Shaping a nanobody to a Moraxella VapC toxin

A surface that mixes oily side chains with charged ones poses an awkward chemical problem. A binder has to cover the nonpolar parts without stranding the neighboring polar groups, which give up contact with water and need partners in return. The site considered here, on a type II toxin-antitoxin system VapC family toxin from Moraxella, is such a surface. It is mostly helical, with leucines and phenylalanines among acidic, basic and amide side chains.

The target sequence, possibly one domain of the protein: MTKLLIDTDVMIKLTRGNNQAIQLLNTYQKQHQLCVSSINRYELLIGSRNKSELKDLLELLTFFNTLSLNNEIAQMAEKLIIDYNLSHNLQLADALIASTALVNDVGLLSRNKKDFQYTDKINLISYPNS

The starting binder, a 125-residue nanobody: QVQLVESGGGLVQAGGSLRLSCAASGRTFSRYDSGWFRQAPGKEREFVAAIRRSDGSTYYADSVKGRFTISRDNAKNTVYLQMNSLKPEDTAVYYCAAFVAIIYDGVVGFLVAYWGQGTQVTVSS

All structures and binding effects below come from a prediction model, with no laboratory test behind them. Residues are numbered sequentially along each chain, not by an antibody scheme.

In the starting model, CDR3 supplies most of the interface. Its V100, L111 and A113 gather around the target's F63, joined by Y32 from CDR1, while its I102 lies against the target's T15, D56 and L57. From CDR2, R52 and R53 form salt bridges with the target's D56 and E59, respectively. Each variant mutates the parent, meaning the best design so far, and is compared with it. Mutations are always in the binder.

1. Making V100I and F110P together seems to hurt predicted binding badly. In the parent, V100 nestles against the target's E59, L60 and F63, while F110 rests on the target's I22 and hydrogen-bonds to N26 through its backbone. The variant has no reliably modelled position on the target. Isoleucine could crowd a snug site, and proline removes both an aromatic ring and a backbone NH, but either mutation could be responsible. The parent stays.

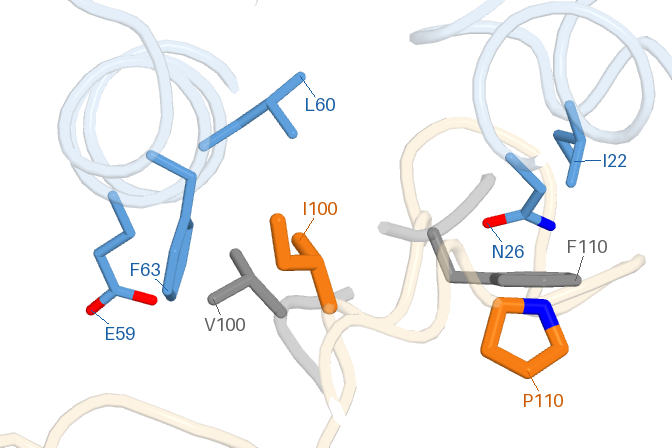
V100I and F110P near the target's I22, N26, E59, L60 and F63, with old side chains in gray, new ones in orange and target residues in blue. Only one of the repeated predictions is pictured each time, with dashes for its possible hydrogen bonds; some don't hold up in repeat predictions, and the text doesn't count them.

2. A101H with G109Y greatly weakens predicted binding. Both CDR3 residues only graze the target in the parent, A101 at D56 and G109 at L14, G17 and I22. With rings in their place, the model cannot settle on a complex. Light contact need not mean spare room: small residues may be what lets the loop lie close, though this pair cannot show which position matters. Neither mutation is kept.

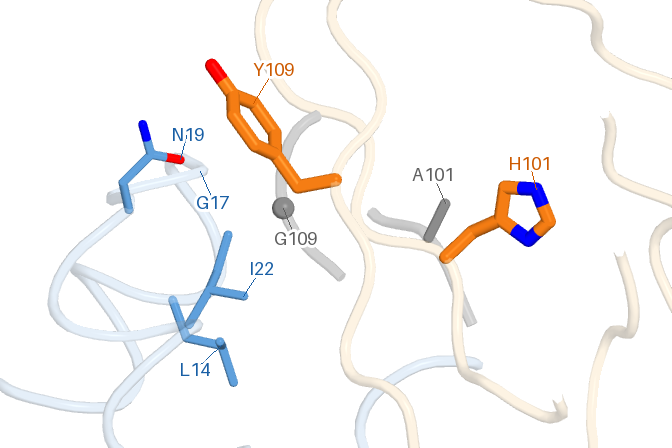
G109Y and A101H, shown with the target's L14, G17, N19 and I22.

3. The Y32S variant underperforms the parent in predicted binding. Tyrosine at this CDR1 position leans on the target's F63, whereas serine makes no lasting contact with the target. A short polar side chain presumably cannot replace the broad surface that one aromatic ring offers another. Y32 stays.

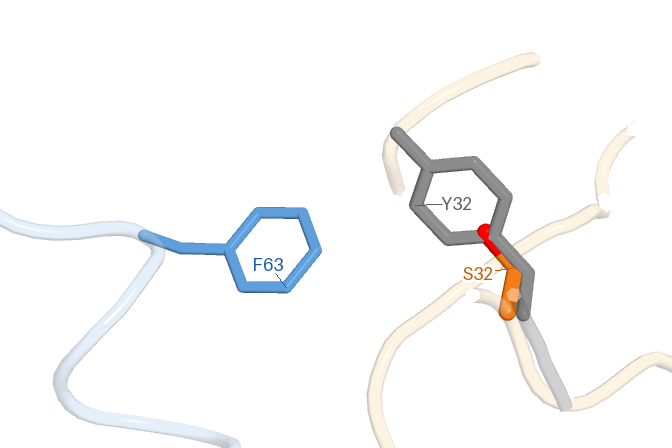
Y32S beside the target's F63.

4. Following Y104W and A113T, the binder is expected to hold the target less tightly. In CDR3, Y104 lies against the target's R49 and E53, and the larger tryptophan keeps E53 but trades R49 for T15. Meanwhile, A113 sits against the target's F63, where threonine only brushes F63 and Q29. Either change in fit could account for the loss, and both mutations are dropped.

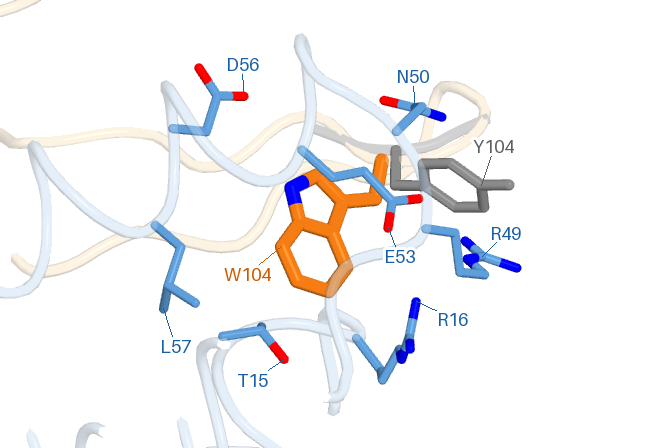
Y104W among target residues including T15, R16, R49 and E53.

5. In simulations of the complex, the V112P variant is predicted to bind less favorably than the parent. The backbone of V112, in CDR3, hydrogen-bonds to the target's N26 and Q29. Proline keeps the bond to Q29 and presses against I22 and N26, but with no NH to donate, it loses the bond to N26. The binder's F110 also loses its backbone bond to N26, and L111 comes away from the target's L25 and N26. Proline probably distorts this whole stretch, and it is not kept.

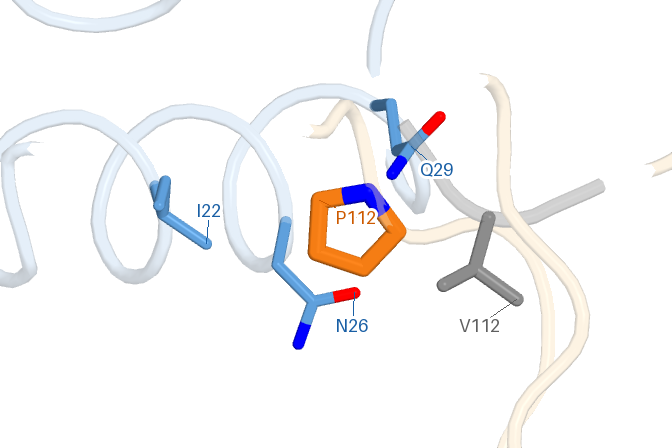
V112P with the target's I22, N26 and Q29.

6. Against the target, the V112T variant is predicted to perform worse than the parent. Threonine is nearly the same shape as valine, preserves the backbone bonds to the target's N26 and Q29, and adds a side-chain hydrogen bond to N26. These contacts do not explain the decline. One possibility is that the hydroxyl gives up more in leaving water than its new bond repays. V112 remains.

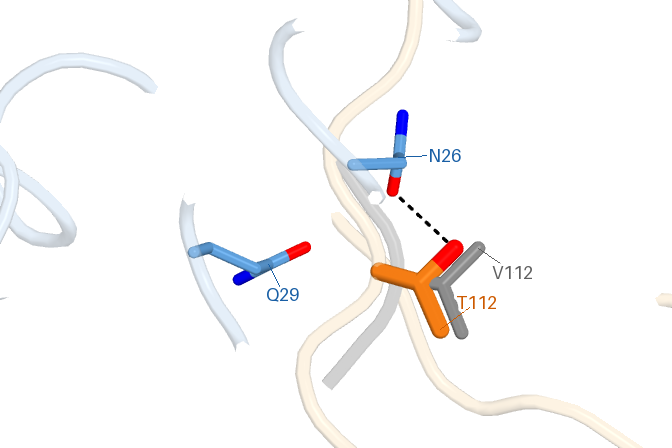
V112T next to the target's N26 and Q29.

7. The combined I102E and I103P change seems to do serious harm to predicted binding. In the parent's CDR3, I102 fits against the target's T15, D56 and L57, and the backbone of I103 hydrogen-bonds to D56. No dependable complex emerges for the variant. Glutamate would bring negative charge into a partly oily site beside an aspartate, and proline would remove the NH that presumably donates to that aspartate. Either could be enough, and the parent is unchanged.

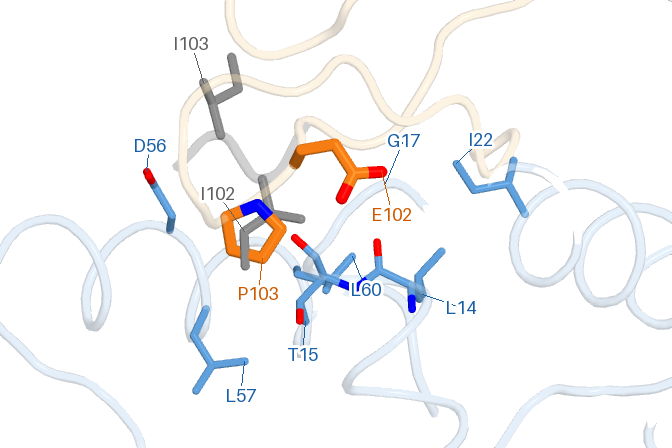
I102E and I103P with nearby target residues, including T15, D56, L57 and L60.

8. R52K improves predicted binding. Arginine at this CDR2 position pairs with the target's D56, while lysine pairs with both D56 and E59. Its flexible chain and compact charged tip may fit more easily between these acids. The gain comes even though the binder's D33 now lies near the target's E59, a potentially repulsive arrangement. This variant becomes the parent.

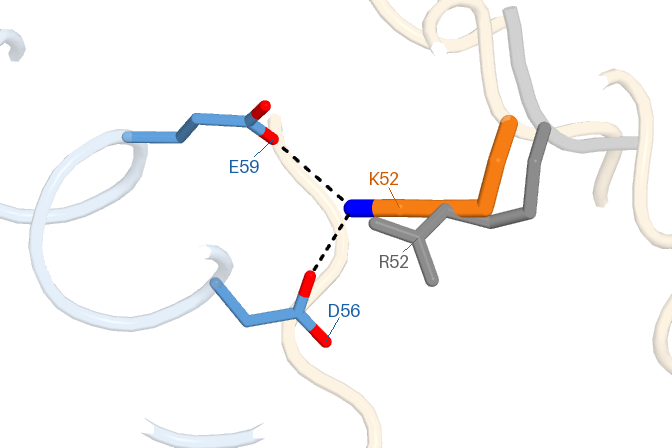
R52K with the target's D56 and E59.

9. The variant carrying I102V and F110L falls far short of the new parent in predicted binding. Valine at 102 still reaches the target's T15, D56 and L60, but no longer L57. Leucine at 110 merely skims the target's L14, I22 and N26, losing the firm contact with I22 and the backbone bond to N26. Elsewhere in CDR3, Y104 shifts from the target's T15 to R49, and L111 and A113 both lose hold of F63. Trimming these side chains appears to loosen the loop well beyond the mutated sites, although their effects cannot be separated. Both are discarded.

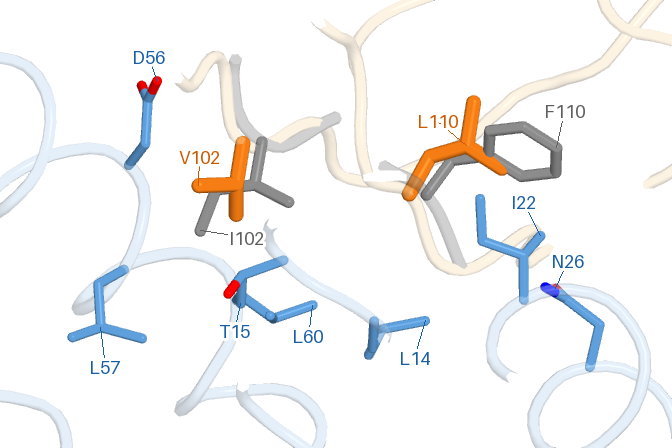
I102V and F110L, shown with target residues including T15, I22, N26, L57 and L60.

10. After D105G, the binder is expected to grip the target less tightly. In the parent, this CDR3 aspartate forms a salt bridge with the target's R49, while also lying near the like-charged E53. Glycine gives up the bridge and makes a backbone hydrogen bond to the target's D56. The interface rearranges too: the binder's R53 picks up the target's T62 and F63, and its S54 bonds to E59, but K52 loses D56 and V100 loses E59 and L60. The aspartate may help hold the binder in register, so that relieving the repulsion is a poor trade. D105 is retained.

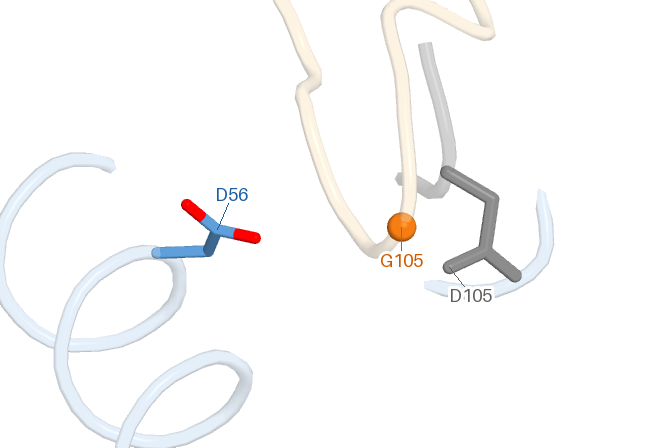
D105G near the target's D56, with the old binder laid onto the new pose.

11. In simulations, the variant with Y32N and D105V is predicted to bind far less favorably than the parent. It removes both the ring that meets the target's F63 and the charge that pairs with the target's R49, and its placement becomes too uncertain to read contacts from. That agrees with the separate losses from Y32S and D105G, without showing which mutation costs more here. Neither goes forward.

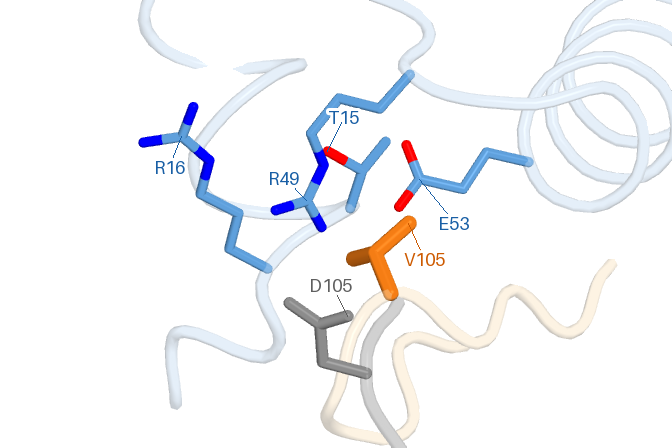
D105V with the target's T15, R16, R49 and E53.

12. Against the target, the variant with R53K and I103V is predicted to do better than the parent. Lysine at 53 preserves the salt bridge from CDR2 to the target's E59, and valine at 103 preserves the backbone bond from CDR3 to the target's D56. The binder's K52 lets go of E59, so that extra pairing is apparently dispensable. The contacts offer no clear reason for the gain, and neither mutation can be credited alone. Both join R52K in the parent.

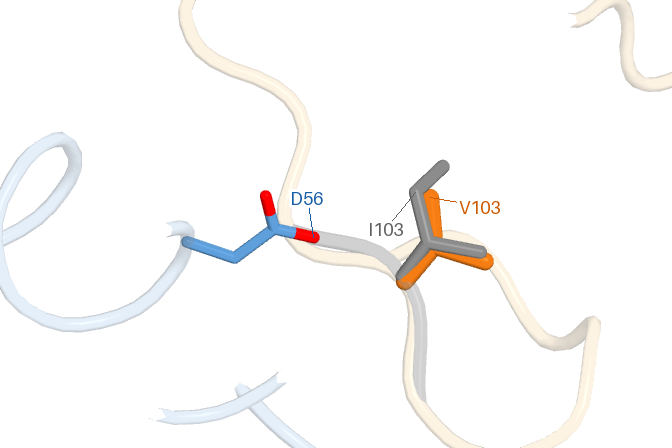
I103V beside the target's D56.

13. The Y32V change seems to damage predicted binding severely. Like serine before it, valine fails to maintain contact with the target, leaving F63 without its CDR1 partner. Being hydrophobic is evidently not enough, and the position probably needs the reach or flat face of a ring. Y32 is kept.

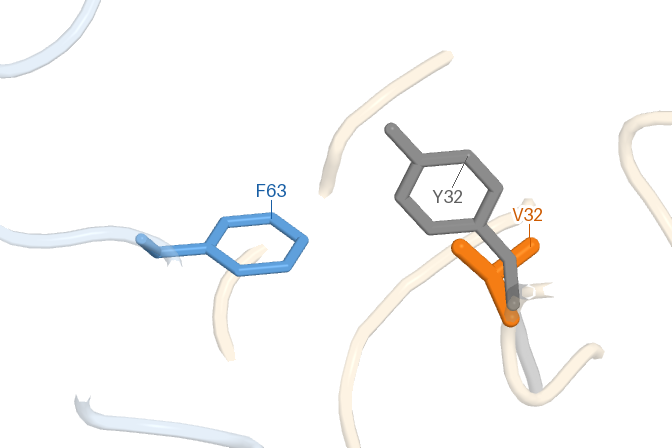
Y32V near the target's F63.

14. Y32F with Y104N sharply weakens predicted binding. Phenylalanine at 32 still rests on the target's F63. At 104, however, tyrosine lies against the target's T15 and E53 in the parent, whereas asparagine only skims T15, R16, R49 and E53. The binder's I102 also loses the target's L60. The contacts make Y104N the likelier cause, but Y32F is never tested alone and cannot be assumed harmless. The parent stands.

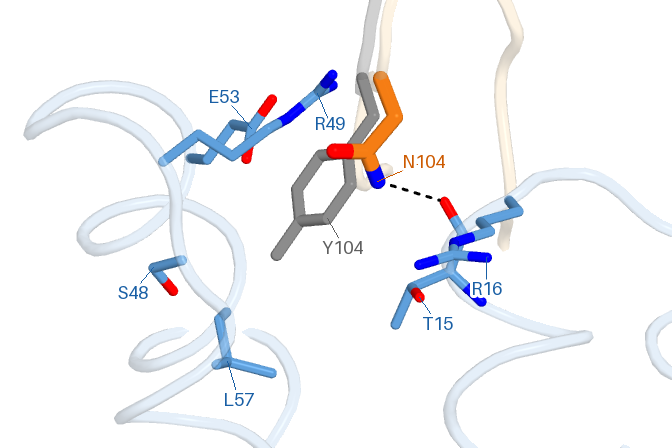
Y104N among target residues including T15, R16, R49 and E53.

15. The variant with F99M and V107S outperforms the parent in predicted binding. Both positions lie in CDR3, at the margin of the interface. F99 has no persistent target contact, while methionine just reaches the target's F63. Serine at 107 grazes the target's R16 and G17, as valine does, and may suit that polar edge better. The binder's Y104 moves from the target's T15 to R49, and its D105 is no longer close to the target's E53. Easing that repulsion while keeping the aspartate could help, though neither mutation is isolated. Both are carried forward.

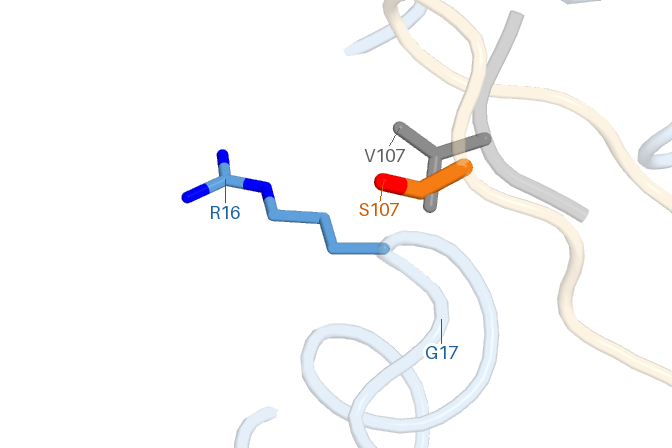
V107S with the target's R16 and G17.

Variant 15 is the best design overall, carrying R52K, R53K, F99M, I103V and V107S. Its interface is modelled with confidence, and its predicted binding is far better than that of the starting design.

The final sequence: QVQLVESGGGLVQAGGSLRLSCAASGRTFSRYDSGWFRQAPGKEREFVAAIKKSDGSTYYADSVKGRFTISRDNAKNTVYLQMNSLKPEDTAVYYCAAMVAIVYDGSVGFLVAYWGQGTQVTVSS

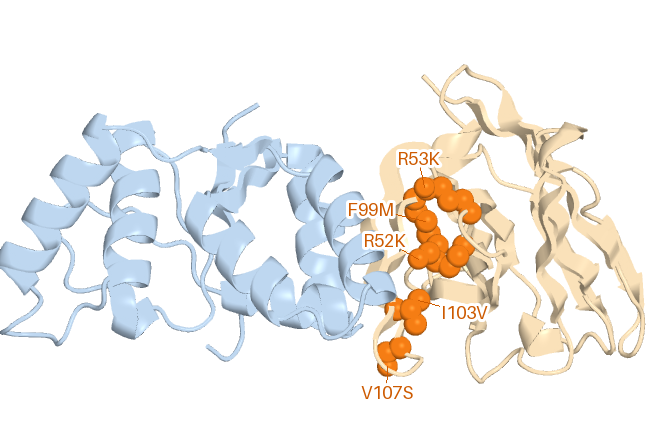
The whole final complex, with the target in pale blue, the binder in pale orange and side chains that differ from the start as orange spheres.

For this target, the predictions favor a close-fitting nonpolar core. The binder's Y32, V100, L111 and A113 surround the target's F63, with L111 also covering L14, L25, L60 and F64. Position 32 appears to need a ring, and tyrosine is the best-supported choice. The binder's I102 spans the target's T15, D56, L57 and L60, its F110 covers I22, and its Y104 lies against R16 and R49. The evidence for keeping these large side chains at 102, 104 and 110 comes from paired mutations, so it is less direct.

Around that core, the predictions favor complementary charges: lysines at binder positions 52 and 53 for the target's D56 and E59, and aspartate at 105 for its R49. They also favor valine at 112 and intact backbone hydrogen bonds from F110 and V112 to the target's N26 and Q29 region. They argue against proline where the CDR3 backbone bonds to the target, short side chains at 32 and loss of the charge at 105. More tentatively, they argue against an acid at 102 and bulky rings at 101 and 109. The modelled gains come from conservative swaps and changes at the margins that leave the core in place.